# Designing a nanobody against a BsuPI domain protein

A phenylalanine sits on a strand of this target, its aromatic ring in a site otherwise rich in glutamates and lysines. The target is an intracellular proteinase inhibitor BsuPI domain-containing protein from Mariniphaga sediminis, possibly just one domain of it, and the binder is a nanobody. All structures and binding changes here came from computer prediction, not laboratory measurement.

Target sequence: MDEKTKKKQCCLFAFLDVWDSSFAPGCTIDVPVHIINDTCEKWNGFIELSVMFEGEKVNRQNISCELAGLGKEVYEEKMKLPSEKGKYELVAEITYNSESVKSIRDFKIK

Starting nanobody: DVQLQASGGGSVQAGGSLRLSCVASQNIFPTSVVGWYRQVPGSQRERVALIVSGFTFYAGSVEGRFTISRDNAKNSIYLQMNNLKPEDSAVYYCRAVDDGDYWGQGTQVTVSS

This is the structural model for those sequences.
Amino acid sequence: MDEKTKKKQCCLFAFLDVWDSSFAPGCTIDVPVHIINDTCEKWNGFIELSVMFEGEKVNRQNISCELAGLGKEVYEEKMKLPSEKGKYELVAEITYNSESVKSIRDFKIK
Amino acid sequence: DVQLQASGGGSVQAGGSLRLSCVASQNIFPTSVVGWYRQVPGSQRERVALIVSGFTFYAGSVEGRFTISRDNAKNSIYLQMNNLKPEDSAVYYCRAVDDGDYWGQGTQVTVSS
Repeated sequence: MDEKTKKKQCCLFAFLDVWDSSFAPGCTIDVPVHIINDTCEKWNGFIELSVMFEGEKVNRQNISCELAGLGKEVYEEKMKLPSEKGKYELVAEITYNSESVKSIRDFKIK
Repeated sequence: DVQLQASGGGSVQAGGSLRLSCVASQNIFPTSVVGWYRQVPGSQRERVALIVSGFTFYAGSVEGRFTISRDNAKNSIYLQMNNLKPEDSAVYYCRAVDDGDYWGQGTQVTVSS
């Protein structure tokens, strides 16, 4: 029996605490971003929060983060949404050890 | 229903310029995501230019040569195409997205070497 120890901790986890799936054109919304450091080591980095339209980042902002080992945080962000109606994605992304971890929410502007 | 009418295509020698126009039957452009796309026979339609959230986006192959613009007073969008190359030959389509997803009928651009 092969025992392969994978150093596969998904060590950092971000998720978007946004419940509505539909917003008014050009509004500013509250975007609580949760992050969990499931490693024993302190982490310094950033989360990129963006709005996407069919693969293009049409708005973005960075959240500077500092988490203790086994730490958790919530960053209260505000984001101005596009004025054009349509289907969009809200994306929170972190890069850790050359890996990308994303949280994605579909939404409409109507 | 909304209809988009594309025009301005034609034949031009390499290095030349063309300006495409697209007019909408209703005043939708101010609240729409707008763009230009092109299709070469045997290929999928590709995005050339896009306006969304006050920003413009271009395909890498046309950046620096093409400019998308919008004139809300004329209910029109445009694509200025400079320094045209034979690989720019295609049918060009305008698009608007708001409550619906609307496409123009296309206008042929042919660039000879």

Numbering runs sequentially along each chain, without an antibody scheme. In the starting model, the binder's Val33 and Leu50 lay against that ring, the target's Phe53. The binder's Arg47, Arg95 and Asp99 formed salt bridges with the target's Glu56, Glu54 and Lys85, respectively. Every change was made in the binder, on the best design so far, called the baseline.

## 1. Position 99

The mutant with proline in place of Asp99 was predicted to show much weaker binding than the baseline. Asp99, in CDR3, had paired with the target's Lys85. Proline has no charge and constrains the backbone, and either could have mattered. No reliable pose emerged, and the starting design stayed.

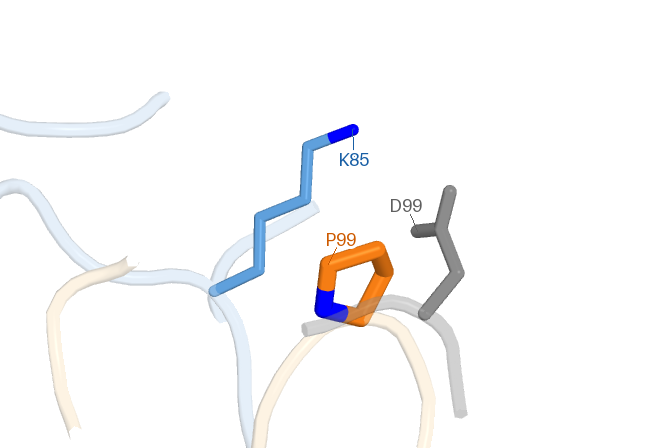
Proline in place of Asp99, laid onto the earlier pose near the target's Lys85, with the old side chain gray, the new one orange and the target's residues blue. Each close-up shows one of several predicted models, with close polar atoms joined by dashes; the text follows the consensus of the predictions, so the two can differ.

## 2. Positions 31 and 32's neighbour 33

With lysine in place of Thr31 and asparagine in place of Val33, the modelled complex held together far less tightly. In CDR1, Thr31 had shared a backbone hydrogen bond with the target's Lys85, while Val33 rested on the target's Phe53 and Glu84. Charge repulsion or lost nonpolar packing could have been responsible, but the pose was too uncertain to tell. Neither change was kept.

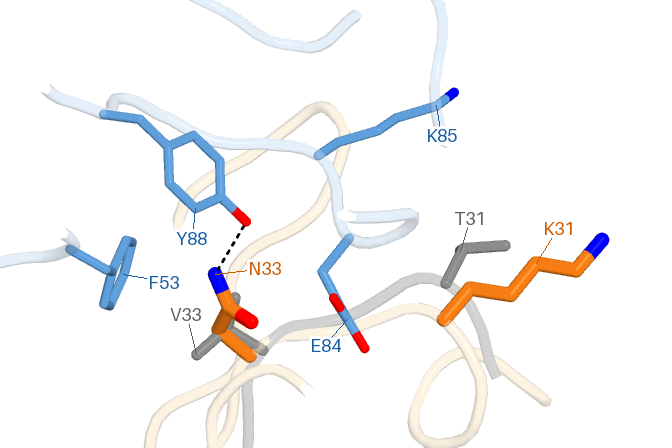
Lysine in place of Thr31 and asparagine in place of Val33, with the target's Phe53, Glu84, Lys85 and Tyr88.

## 3. Position 53

Set against the baseline, the mutant with aspartate in place of Ser53 was the tighter predicted binder. This CDR2 residue kept its packing against the target's Pro82 and its backbone hydrogen bond to Glu84, and added hydrogen bonds to Ser83. These may have offset the like charge of Glu84 nearby. The binder's Val52 also gained contact with the target's Phe53, while its Phe57 lost the target's Val58. Asp53 joined the baseline.

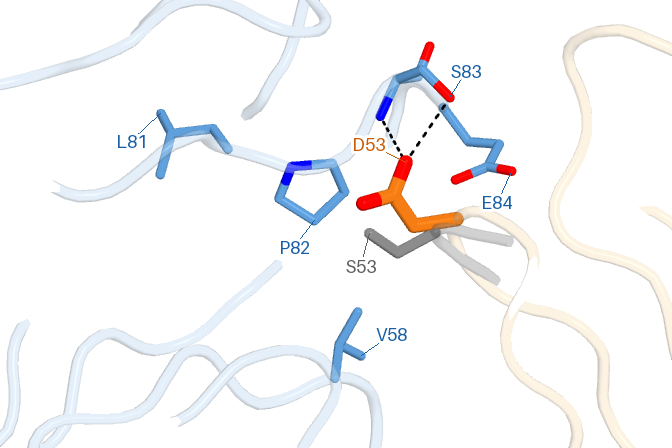
Aspartate in place of Ser53, with the target's Val58, Leu81, Pro82, Ser83 and Glu84.

## 4. Position 57

The mutant with tryptophan in place of Phe57 was computed to bind the target far worse. Phe57, in CDR2, had lain along the target's Glu56 and Lys57. The larger ring may not have fitted against that strand, though no dependable pose was available to check. Phenylalanine stayed.

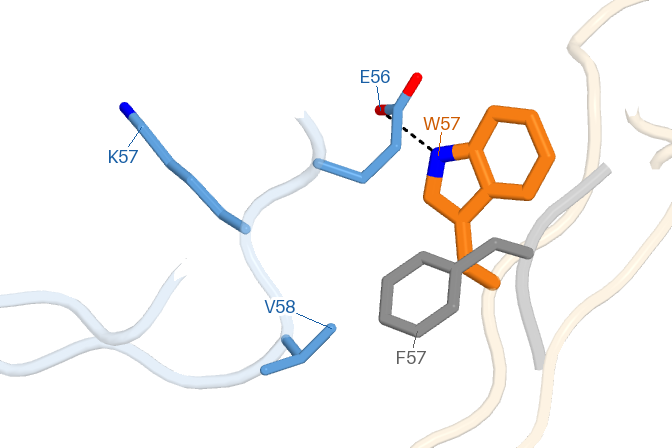
Tryptophan in place of Phe57, with the target's Glu56, Lys57 and Val58.

## 5. Positions 32 and 57

Judged against the baseline, tyrosine in place of Ser32 with tryptophan in place of Phe57 greatly diminished predicted binding. Ser32 had only grazed the target's Glu84, and the mutant could not be placed with confidence. Tryptophan alone had already been very costly, so tyrosine's own effect remained unknown. Both were dropped.

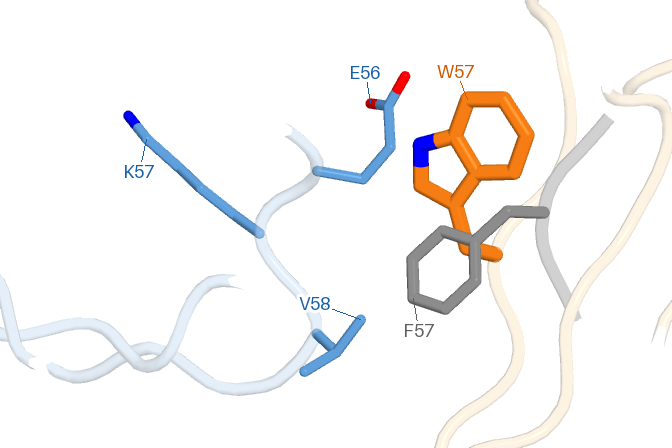
Tryptophan in place of Phe57 in the double mutant, with the target's Glu56, Lys57 and Val58.

## 6. Position 95

When the binder carried tyrosine in place of Arg95, its predicted affinity fell sharply. This CDR3 arginine had formed a salt bridge with the target's Glu54, which a neutral ring cannot reproduce. That loss probably contributed, although the model settled on no trustworthy pose. Arginine was retained.

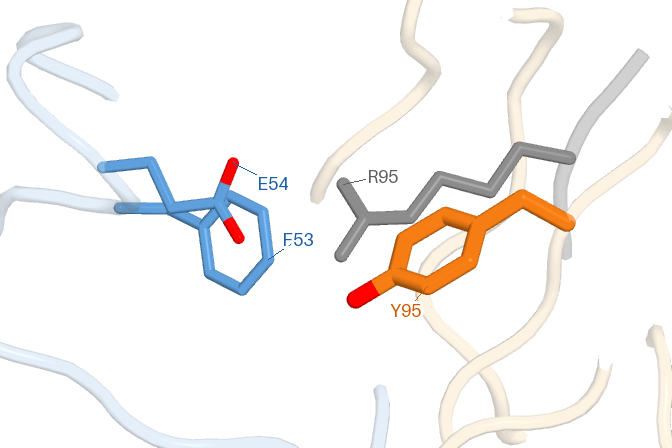
Tyrosine in place of Arg95, with the target's Phe53 and Glu54.

## 7. Position 99

The mutant with threonine in place of Asp99 was expected to show far weaker binding. The salt bridge to the target's Lys85 gave way to a glancing contact, and the pose shifted. Threonine lacks proline's backbone restriction, so the missing charge became the likelier explanation for both results. The baseline stood.

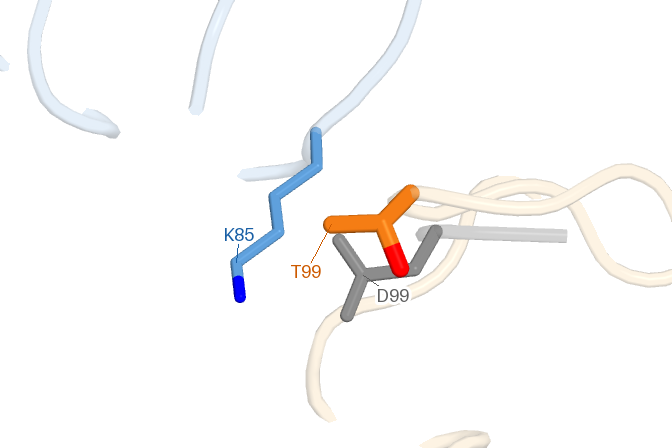
Threonine in place of Asp99, with the target's Lys85.

## 8. Position 33

With isoleucine in place of Val33, the complex was predicted to be tighter than the baseline's. The partners remained the target's Phe53 and Glu84. Isoleucine keeps valine's branched shape and adds a carbon, so it plausibly filled the space beside the ring more fully. It was carried forward.

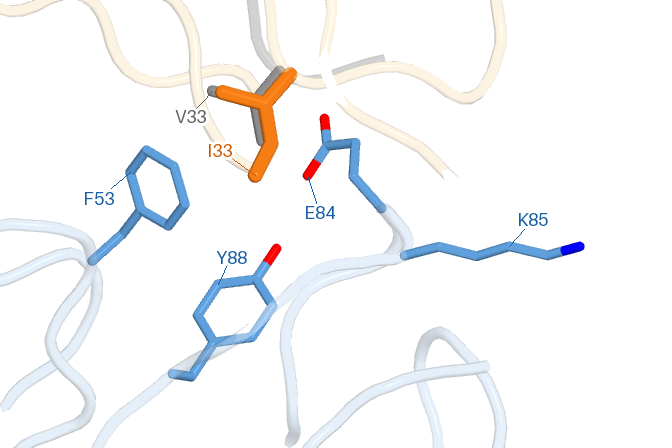
Isoleucine in place of Val33, with the target's Phe53, Glu84, Lys85 and Tyr88.

## 9. Positions 55 and 98

Leucine in place of Phe55 and asparagine in place of Asp98 gave a tighter computed binder than the baseline. Leu55, in CDR2, settled against the target's Val58, which Phe55 had only brushed, and the binder's Asp53 reached Val58 too. Position 98 stayed marginal to the target's Lys85 and Gly86. Better packing was a plausible cause, but neither change was tested alone. Both entered the baseline.

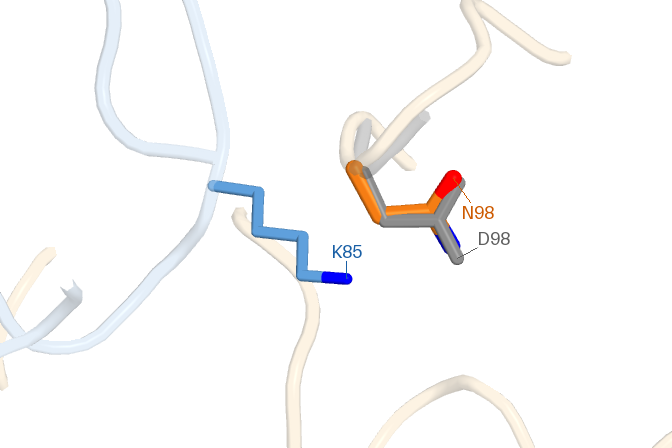
Asparagine in place of Asp98, with the target's Lys85.

## 10. Position 33

The mutant with asparagine in place of Ile33 was predicted to bind much worse, and it had no convincing pose. Isoleucine had covered the target's Phe53 and Glu84, and a polar amide is probably a poor substitute against an aromatic ring. This suggested that asparagine alone could have explained the second mutant's loss. Isoleucine stayed.

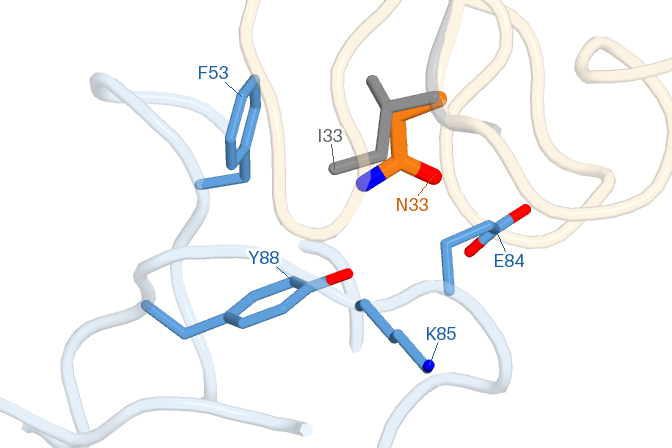
Asparagine in place of Ile33, laid onto the earlier pose, with the target's Phe53, Glu84, Lys85 and Tyr88.

## 11. Position 50

Relative to the baseline, glutamine in place of Leu50 severely reduced modelled binding. This CDR2 position still touched the target's Phe53, and the binder's Val52 picked up contact with it, so the contacts alone did not explain the loss. Burying a polar amide against the ring may have cost favorable interactions with water. Leucine was kept.

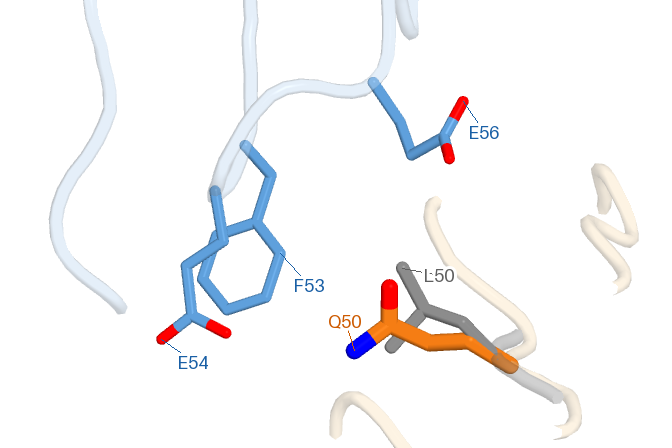
Glutamine in place of Leu50, with the target's Phe53, Glu54 and Glu56.

## 12. Position 54

Once the binder carried leucine in place of Gly54, its expected affinity fell. Both residues merely skimmed the target's Glu84, but the binder's neighbouring Asp53 lost a hydrogen bond to the target's Ser83. Glycine allows backbone angles that other residues resist, so leucine may have strained CDR2. The change was discarded.

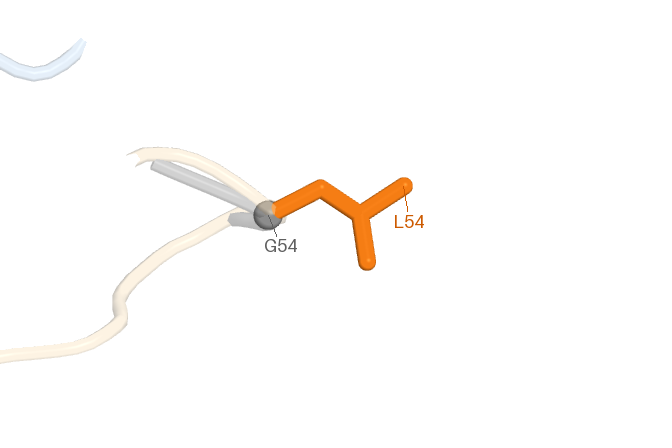
Leucine in place of Gly54, with no target residue close enough to be drawn.

## 13. Positions 53 and 99

The mutant with serine in place of Asp53 and phenylalanine in place of Asp99 was predicted to show much weaker binding. Ser53 gave up the target's Ser83 and Val58, although the binder's Phe57 regained the latter. Phe99 leaned on the target's Lys85 and Lys110 without a salt bridge. Earlier mutants suggested that both changes could have hurt, and neither was adopted.

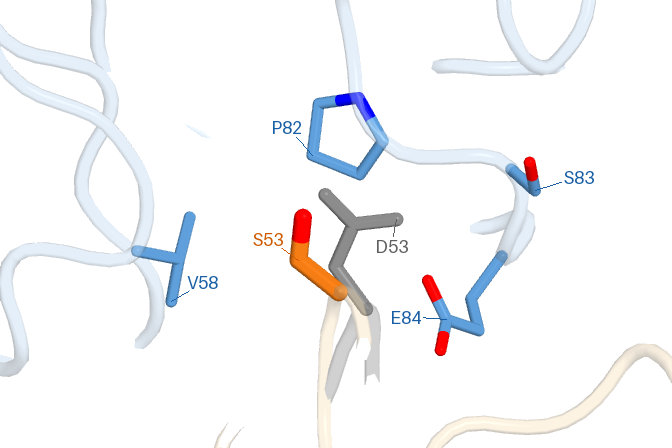
Serine in place of Asp53, with the target's Val58, Pro82, Ser83 and Glu84.

## 14. Positions 50 and 98

With phenylalanine in place of Leu50 and threonine in place of Asn98, the computed complex was far less tight. Phe50 left the target's Phe53 for Glu56 and Val58. The binder's Arg47 lost its packing on Glu56, and its Asp53 and Leu55 lost Val58, which its Phe57 now touched. Thr98 remained peripheral, near the target's Lys85. Crowding by the new ring seemed plausible but was not isolated. The baseline was unchanged.

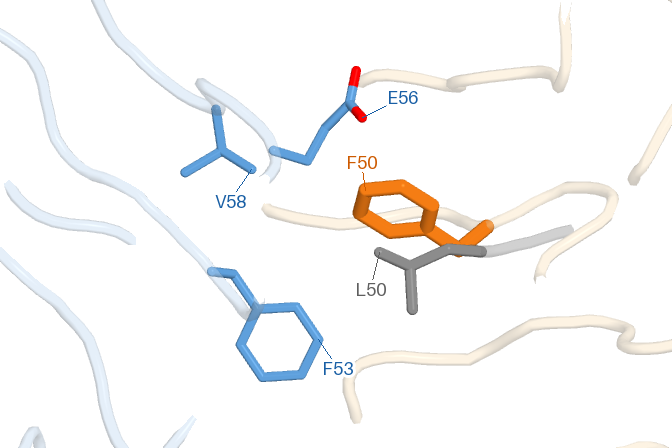
Phenylalanine in place of Leu50, with the target's Phe53, Glu56 and Val58.

## 15. Position 53

The mutant with glycine in place of Asp53 and the baseline were predicted to bind about equally. Only the backbone hydrogen bond to the target's Glu84 survived, so the bonds to Ser83 were apparently dispensable. Flexibility or relief from charge repulsion may have compensated, but the contacts did not explain why glycine matched aspartate when serine had not. Asp53 stayed.

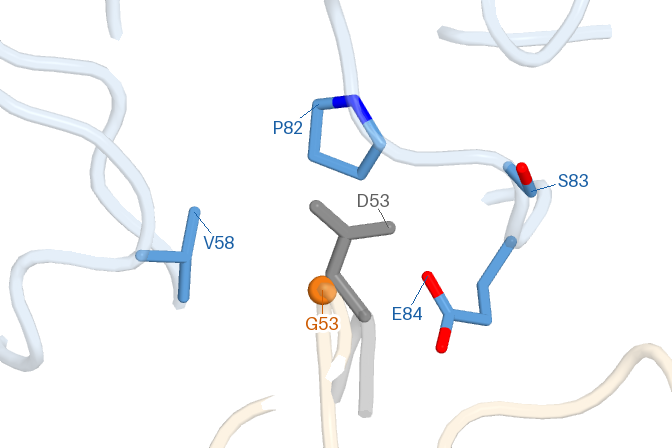
Glycine in place of Asp53, with the target's Val58, Pro82, Ser83 and Glu84.

## 16. Positions 33 and 95

The mutant with leucine in place of Ile33 and isoleucine in place of Arg95 was modelled to bind far worse, with no credible pose. Leucine altered the shape facing the target's Phe53 and Glu84, and isoleucine removed the charge paired with its Glu54. The result echoed the earlier loss of Arg95, but leucine's share was unknown. Both were set aside.

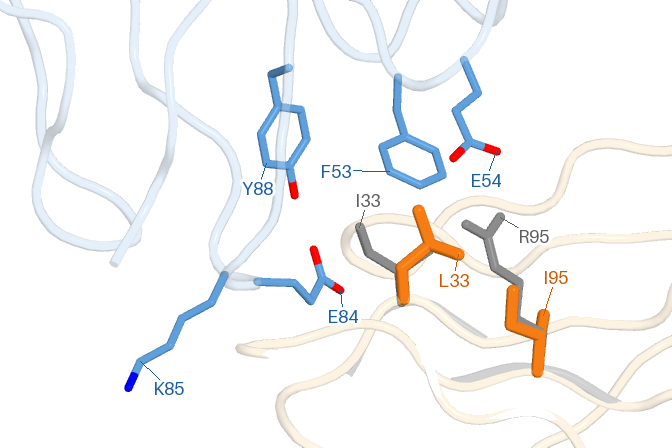
Leucine in place of Ile33 and isoleucine in place of Arg95, laid onto the earlier pose, with the target's Phe53, Glu54, Glu84, Lys85 and Tyr88.

## 17. Positions 54 and 99

Judged against the baseline, tyrosine in place of Gly54 with isoleucine in place of Asp99 greatly diminished predicted binding. Gly54 had made only light contact with the target's Glu84, while Asp99 had bridged to its Lys85. The pose was unreliable, and both positions had already proved sensitive, so blame could not be divided. Neither change was kept.

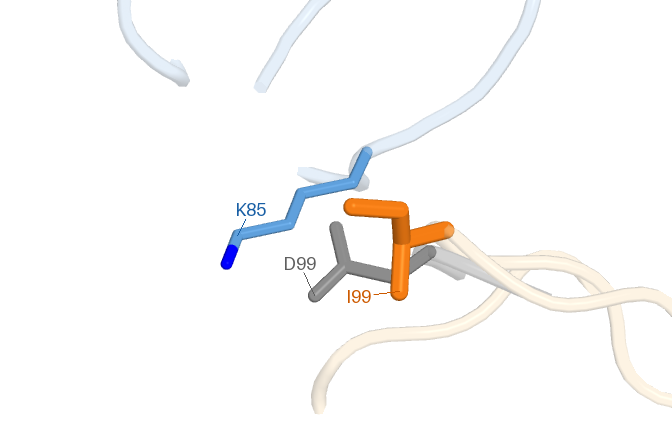
Isoleucine in place of Asp99, laid onto the earlier pose, with the target's Lys85.

## What this target wants from a binder

The best design was the ninth mutant, which differed from the start by Ile33, Asp53, Leu55 and Asn98. It was predicted to bind far better than the starting nanobody, with a confidently modelled interface.

Final nanobody: DVQLQASGGGSVQAGGSLRLSCVASQNIFPTSIVGWYRQVPGSQRERVALIVDGLTFYAGSVEGRFTISRDNAKNSIYLQMNNLKPEDSAVYYCRAVNDGDYWGQGTQVTVSS

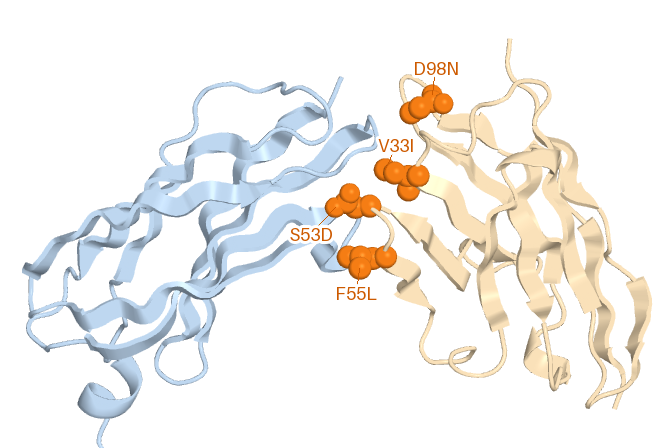
The final complex, with the target pale blue, the binder pale orange and side chains that differ from the start as orange spheres.

The predictions favored aliphatic side chains against the target's Phe53: isoleucine at binder position 33 and leucine at 50. The binder's Val52 and Leu55 gave similar cover to the target's Val58, although Leu55 was never assessed alone.

Around this nonpolar centre, they favored complementary charges, with the binder's Arg95 facing the target's Glu54 and its Asp99 facing the target's Lys85. Every mutant lacking either had much weaker predicted binding. The binder's Arg47 bridged to the target's Glu54 and Glu56 in the final model, but was never varied.

In CDR2, aspartate or glycine suited position 53, each keeping the backbone hydrogen bond to the target's Glu84, and glycine suited 54. The predictions argued against polar amides beside the target's Phe53, neutral replacements for the binder's Arg95 or Asp99, and extra bulk at binder positions 54 and 57.